Mutating a minibinder against a Janibacter polyketide cyclase

The target is a polyketide cyclase from Janibacter.

Target sequence: MPGPRFVFHHEWVLDAPRDAVVAALADIEGYPRWWPQIRSLERIDETSGRGQIRSALPLTLHLVLTREIEDREGGHLRVRLDGDLEGWAEWTIGRDLQGACRATFDQDVRVAARWSRAATLSPAVLRANHAWMMRQGRRGLARSLSRR

Starting minibinder: SFDFEAFKRRFKEASPRERARLLREVLGGPLSREEKLAFLDRFFAVVESDPDFEGFLDDDEEEGSEEESAFQVYLRYAAELL

Structure prediction before any mutation:
């Protein structure tokens, strides 16, 4: 049986140049430098890498990420996810009406069968961990881009 | 029986430190495992829908702080219940 499906949507508003945000988000191998929950990302080939994501729960997720879209000029980045999560994640990066950078994150995944029971028993816990991870990521990127 | 609406009002009006205590009282208290799991689901649904609760996710790494935030309490009990 496939595991439960989770669909996430987040918006990061960052006081940083749009092109700097696009460059940082397109540099997936660089994520561990500013996103504490992303522990490693190692290249497999030209379009894919293997990574580990530390949950606040006592578990580590193992993923393979495959680039599907890298449109830096248009601000559109998309990866396929395989492993402990199966589906996709994408960024859409532009400017808001006030001139700040807006990075929109969308993700549509199923958890692997080995996590299916826990994810079914308390889906809100998985959503809470995800929301926390995304807030930590926004803060980490903002700090990284502010040259502290 | 547990009065979720009264909990919501107290949580909304509470300071960050008091929010952590309120969650400890519910999740560490006499509710059954199933009731605590339902509470976790119901509470996070409010966090997702009510902007007055968005501060719950502001679990900043506090400089020198030894006390759990409300969010840390929520996740710790969730891990124990699962």
């Amino acid at each position: 049986m496939p595991g439960p499906r989770f669909v996430f949507h987040h918006e990061w508003v960052l006081d940083a140049p749009r092109d700097a945000v696009v460059a940082a988000l397109a540099d997936i191998e660089g994520y561990p430098r500013w996103w504490p929950q992303i522990r490693s990302l190692e290249r497999i080939d030209e379009t894919s890498g293997r990574g580990q994501i530390r949950s606040a729960l006592p578990l580590t997720l193992h993923l393979v990420l495959t680039r599907e879209i890298e449109d830096r000029e248009g601000g559109h980045l998309r990866v396929r996810l395989d492993g402990d999560l199966e589906g996709w994640a994408e960024w859409t990066i532009g400017r808001d009406l006030q001139g700040a950078c807006r990075a929109t994150f969308d993700q549509d995944v199923r958890v692997a069968a080995r996590w299916s029971r826990a994810a079914t028993l308390s889906p809100a816990v998985l959503r809470a961990n995800h929301a926390w991870m995304m807030r930590q990521g926004r803060r980490g990127l903002a700090r990284s881009l502010s040259r502290r | 029986s547990f009065d979720f609406e009264a909990f919501k009002r107290r949580f909304k009006e509470a300071s960050p430190r008091e929010r952590a205590r309120l969650l400890r009282e519910v999740l560490g208290g006499p509710l059954s495992r199933e009731e605590k799991l339902a509470f976790l689901d119901r509470f996070f649904a409010v966090v997702e829908s009510d902007p007055d609760f968005e501060g719950f996710l502001d679990d900043d790494e506090e400089e020198g702080s030894e006390e759990e935030s409300a969010f840390q309490v929520y996740l710790r009990y969730a891990a124990e219940l699962l």

Target and binder are modeled together, so every structure and outcome here is computed rather than measured.

We begin with D41Y. In helix 3 of the binder, D41 hydrogen bonds to target S122 and to the backbone of target A124, and rests against that alanine. The bottom line on D41Y is far poorer predicted binding. No reliable bound arrangement emerges, perhaps because a bulky ring cannot replace a short hydrogen-bond acceptor so close to the target backbone. The starting design remains the parent sequence, the best so far, on which each step builds.

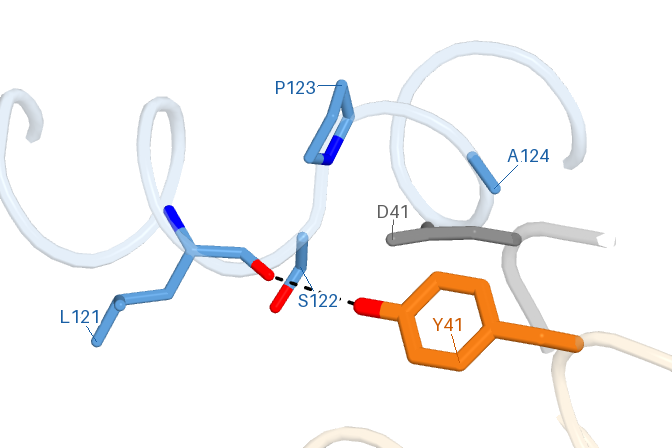
D41Y near target S122 and A124, with the old side chain in gray, the new one in orange and target residues in blue. Dashes in these pictures mark polar contacts in a single prediction; the description keeps to bonds found in a majority of the models.

The next step is D41L/L57D/D60Y. Besides the D41 contacts, this affects binder L57 in helix 4, which lies against target A131 and R135, and loop residue D60, which forms a salt bridge with target R139. Given these mutations, the variant is expected to fall far short of the parent sequence, and we discard it. Its placement on the target is uncertain. Hydrogen bonding, nonpolar packing and charge pairing are all altered at once, so we cannot assign the blame.

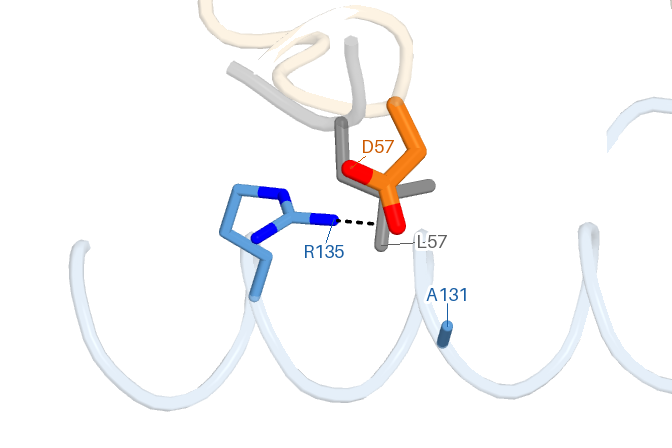
L57D beside target A131 and R135.

Now consider F44Y, in helix 3, where the phenylalanine covers target A124, R127 and A128. With F44Y in place, the binder is predicted to bind better, and this variant becomes the parent sequence. Tyrosine covers the same residues. Elsewhere, binder L40 gains target V125 and binder L75 gains target N129 and W132, although salt bridges from binder E54 and D58 are lost. The hydroxyl has no evident partner, so the benefit may come from a subtle reseating of the helices.

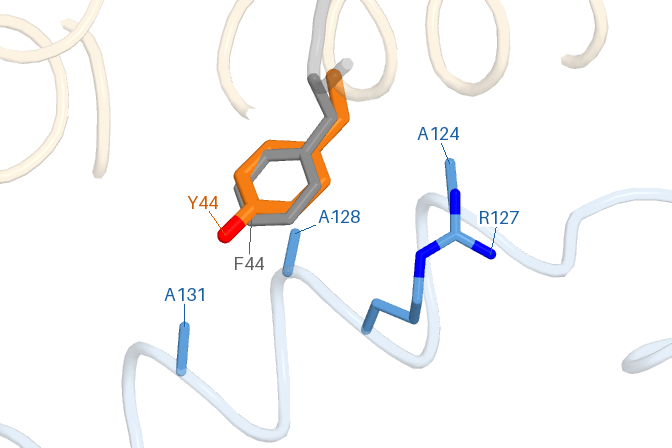
F44Y with target A124, R127, A128 and A131.

In E48Y/D58W/F71W, three binder positions receive large aromatics. E48 in helix 3 pairs with target R127, loop residue D58 pairs with target R135, and F71 in helix 5 sits on target A128 and W132. The predicted effect is a severe impairment, so the parent sequence stands. The model cannot place this variant convincingly. Lost charge pairs and crowding are both possible causes.

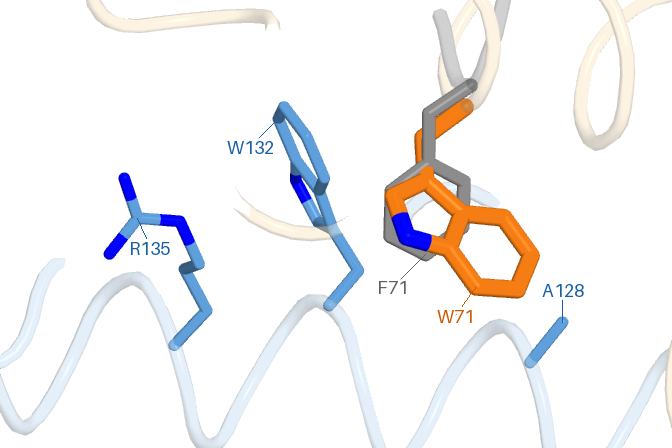
F71W near target A128, W132 and R135.

F71Q changes only that phenylalanine, with its contacts to target A128 and W132. Against the parent sequence, F71Q is predicted to lose by a wide margin, and it is dropped. Glutamine still reaches W132 but leaves A128. A flexible, polar amide is probably a poor substitute for a flat hydrophobic ring on this nonpolar surface.

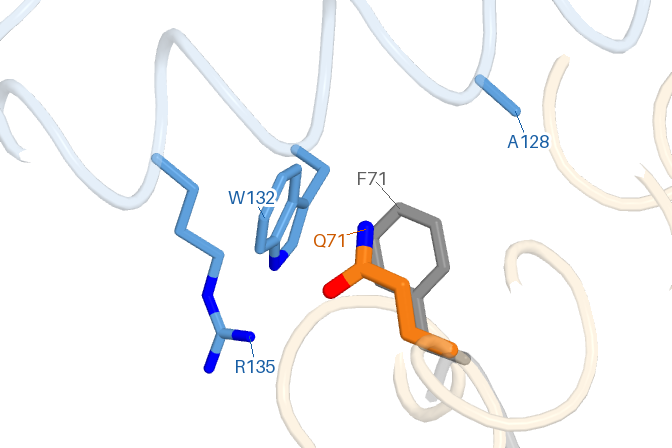
F71Q near target A128, W132 and R135.

Next comes Y44W/L57Q/E61G. Binder Y44 covers target A124, R127 and A128; binder L57 contacts target R135 through packing and a backbone hydrogen bond; and loop residue E61 forms salt bridges with target R135 and R139. The net result is much weaker predicted binding, and none of these is kept. Tryptophan extends to target A131, but glutamine only grazes A131 and R135, and glycine makes no lasting contact. Those losses may outweigh the larger ring, though the tryptophan could itself be harmful.

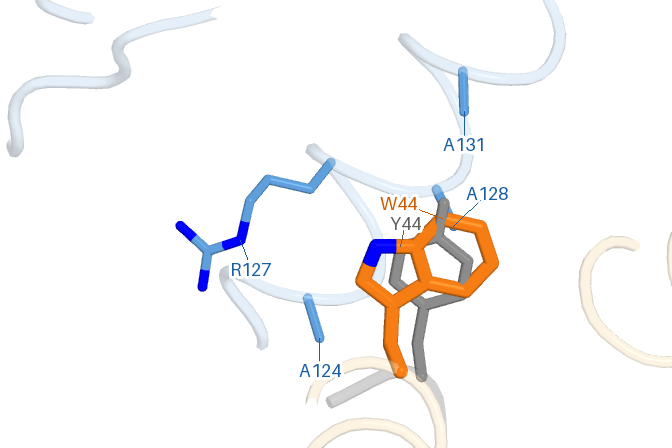
Y44W with target A124, R127, A128 and A131.

A79R lengthens a helix 5 alanine that touches target L57. Given A79R, the binder is expected to bind less well than the parent sequence, which we retain. Arginine keeps that contact and adds a hydrogen bond to the backbone of target A56, while binder L75 loses target N129. The new bond may not repay the cost of fitting a long, charged side chain beside a hydrophobic loop.

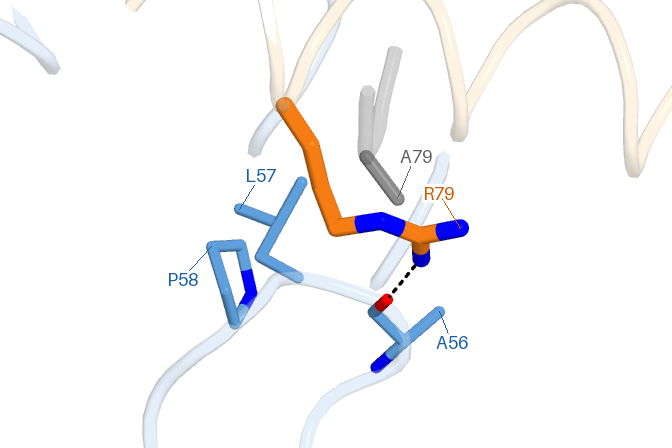
A79R beside target A56, L57 and P58.

With L40Y we return to helix 3, where the leucine rests on target V125. This variant is predicted to bind worse and is set aside. Tyrosine still touches V125, but contacts lapse between binder D41 and target A124 and between binder L75 and target N129, as does the backbone hydrogen bond from binder L57. The ring seems to disturb the surrounding fit.

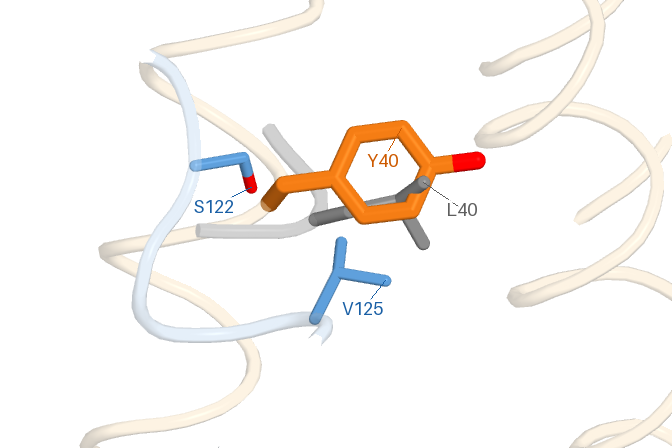
L40Y near target S122 and V125.

L40P replaces the same leucine, the one against target V125, with proline. Its computed effect on binding is an impairment, so L40 stays. Proline merely brushes target S122, A124 and V125. The binder's acidic loop gains polar contacts, but binder Y74 and L75 lose some packing. Proline has little reach and can distort a helix; together, the two substitutions suggest that leucine's shape suits this spot.

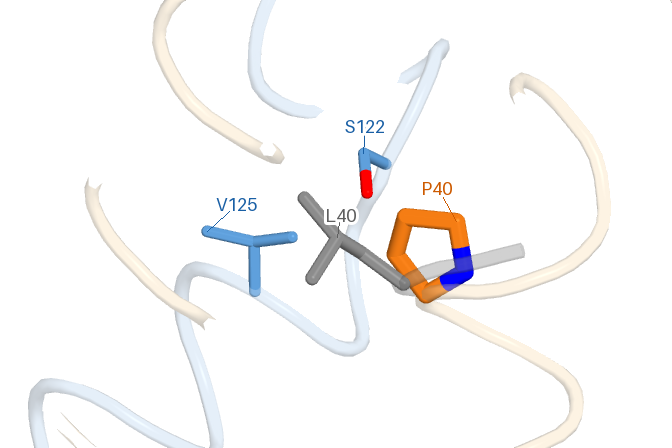
L40P near target S122 and V125.

The following step is L75F, in helix 5, where the leucine touches target A56, A128, N129 and W132. Against the parent sequence, L75F likely wins on predicted binding, and it is carried forward. Phenylalanine gives up W132 but adds target L57 and V125, and the salt bridges from binder E54 to target R135 and binder D58 to target R139 return. The broader ring probably fills the space between the target's A56–L57 loop and its helix more completely.

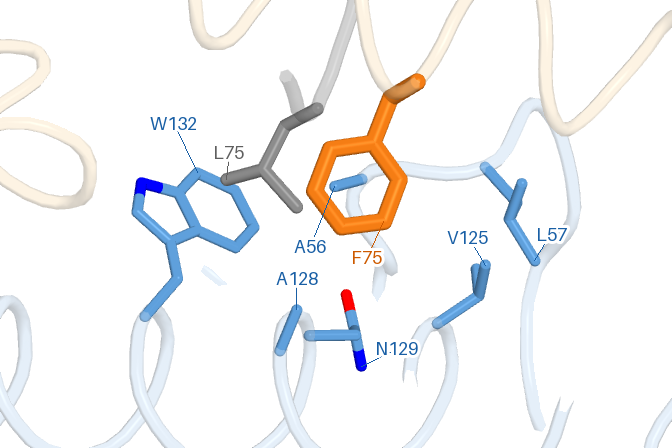
L75F among target A56, L57, V125, A128, N129 and W132.

D58Q removes the charge from a binder loop residue that now pairs with target R135 and R139. In sum, predicted binding is about the same, and the parent sequence keeps D58. Glutamine lies against R135 without either salt bridge, and binder E54 also loses its pairing. Meanwhile, binder D60 gains target W132 and binder E61 packs against target R139. The loop appears able to trade one set of contacts for another.

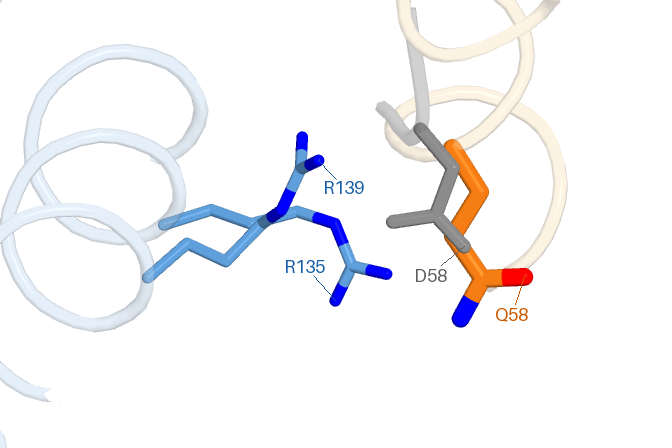
D58Q beside target R135 and R139.

A78I enlarges a helix 5 alanine that faces target V125. With this mutation, the variant is expected to trail the parent sequence badly, and we leave it behind. Isoleucine gains no new partner, while binder L40 loses V125, binder F71 loses target A56, and the salt bridge from binder E54 breaks. A branched side chain probably wedges apart surfaces that alanine allows to meet.

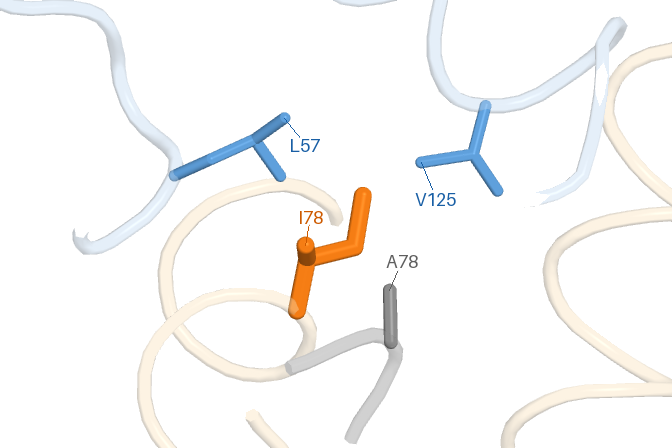
A78I near target L57 and V125.

One position along, A79V changes the alanine that now touches target P58. With valine in place, the binder is predicted to bind far worse, so A79 stays. Valine contacts both target L57 and P58, and no other contact is lost, so the contacts do not explain the drop. Since arginine also fares worse here, space may be tight; valine also favors helices less than alanine does.

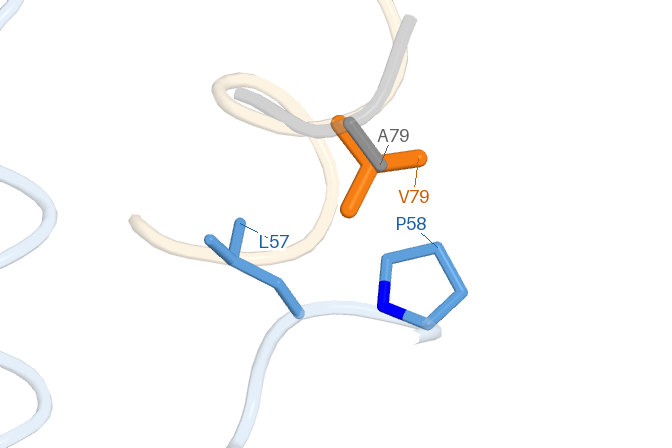
A79V beside target L57 and P58.

R17E/Y44F/F75L reverses a charge in helix 2 and restores two starting residues. Binder R17 has no stable target contact, Y44 covers target A124, R127 and A128, and F75 spans target A56, L57, V125, A128 and N129. The forecast is a large impairment of binding, and the parent sequence is unchanged. E17 stays off the target and F44 keeps the tyrosine's partners, but L75 touches only A56. Undoing two earlier gains plausibly explains the result, although R17E may contribute.

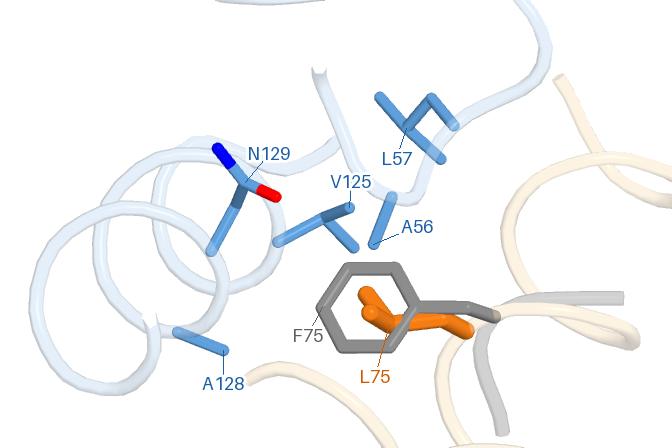
F75L among target A56, L57, V125, A128 and N129.

We turn to E13A/R19Q/D59Y. Binder E13 in helix 1 and R19 in helix 2 make no sustained target contact, and loop residue D59 only skims target W132 and Q136. Compared with the parent sequence, this variant is predicted to bind better, and all three mutations are adopted. A13 and Q19 remain off the interface. Y59 lies against W132, and its backbone hydrogen bonds to W132 and Q136. Binder E61 now reaches target Q37 and R54, though D41 loses its bond to the target backbone and D58 its bridge to target R139. The tyrosine may anchor the loop, but its contribution is not isolated from the other two mutations.

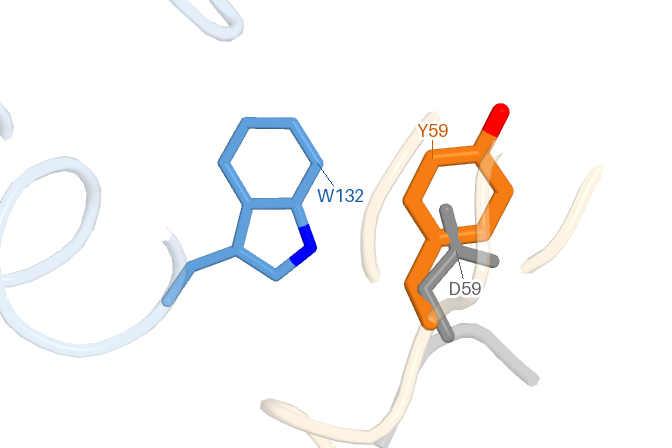
D59Y beside target W132.

F75K puts lysine in place of the ring spanning target A56, L57, V125, A128 and N129. The upshot is poorer predicted binding, so F75 is retained. Lysine touches only A56, binder F71 loses that same residue, and the acidic loop reshuffles its polar contacts. A slender, charged chain apparently cannot fill this largely hydrophobic site.

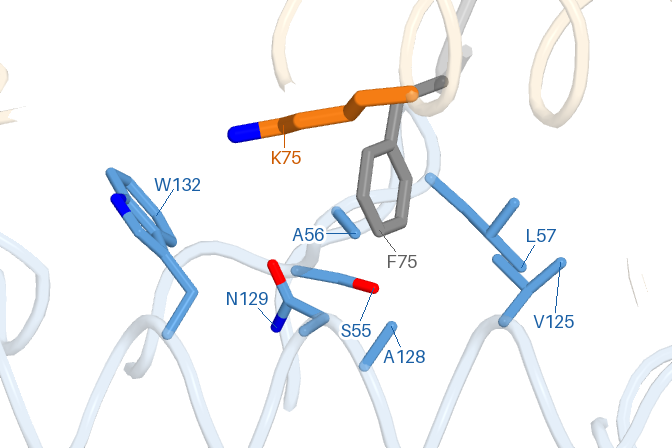
F75K among target A56, L57, V125, A128, N129 and W132.

Y44E puts an acid in place of the tyrosine over target A124, R127 and A128. Given Y44E, the variant is expected to fall short of the parent sequence, and it is not kept. Glutamate touches the same residues and adds a salt bridge to R127, but binder L40 loses target V125, and binder D58 replaces D60 at target R139. An exposed charge pair seems to be worth less here than a ring covering the two alanines.

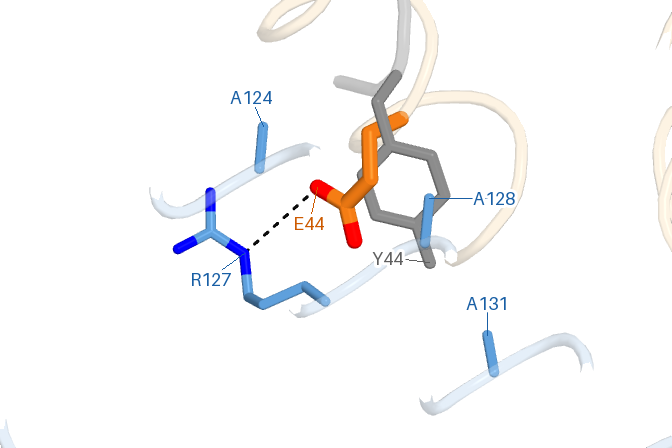
Y44E with target A124, R127, A128 and A131.

The best design overall carries E13A/R19Q/F44Y/D59Y/L75F. It is predicted to bind far better than the starting design, with a confidently modeled interface.

Final sequence: SFDFEAFKRRFKAASPREQARLLREVLGGPLSREEKLAFLDRFYAVVESDPDFEGFLDYDEEEGSEEESAFQVYFRYAAELL

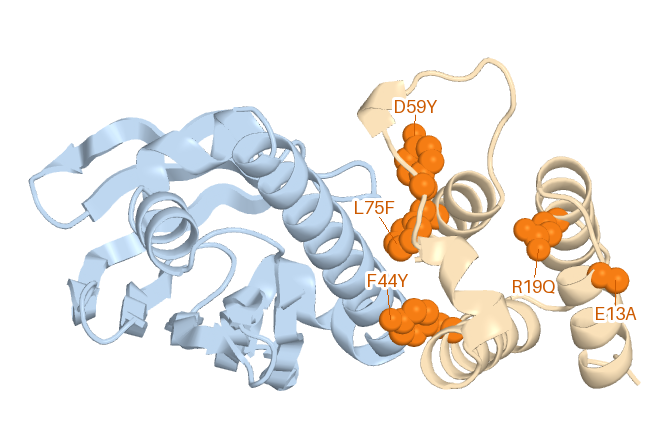
The final complex, with the target in pale blue, the binder in pale orange and side chains that differ from the start as orange spheres.

For this target, the predictions favor aromatic coverage of the helix from A124 to W132 and the neighboring A56–P58 loop. On the binder, that means tyrosine at 44 and phenylalanine at 71 and 75. Around those rings they favor leucine at 40, aspartate at 41 to hydrogen bond with target S122, and small alanines at 78 and 79.

They also favor a largely acidic binder segment from 54 to 62, facing target R135, R139 and R54, with tyrosine at 59 against target W132 as a likely asset. Individual salt bridges there look exchangeable, as D58Q shows. The changes to avoid, by these predictions, are polar or charged replacements for the rings at 44, 71 and 75, proline at 40, and added bulk at 40, 41, 78 or 79. A new hydrogen bond or salt bridge does not by itself improve predicted binding when the surrounding fit suffers.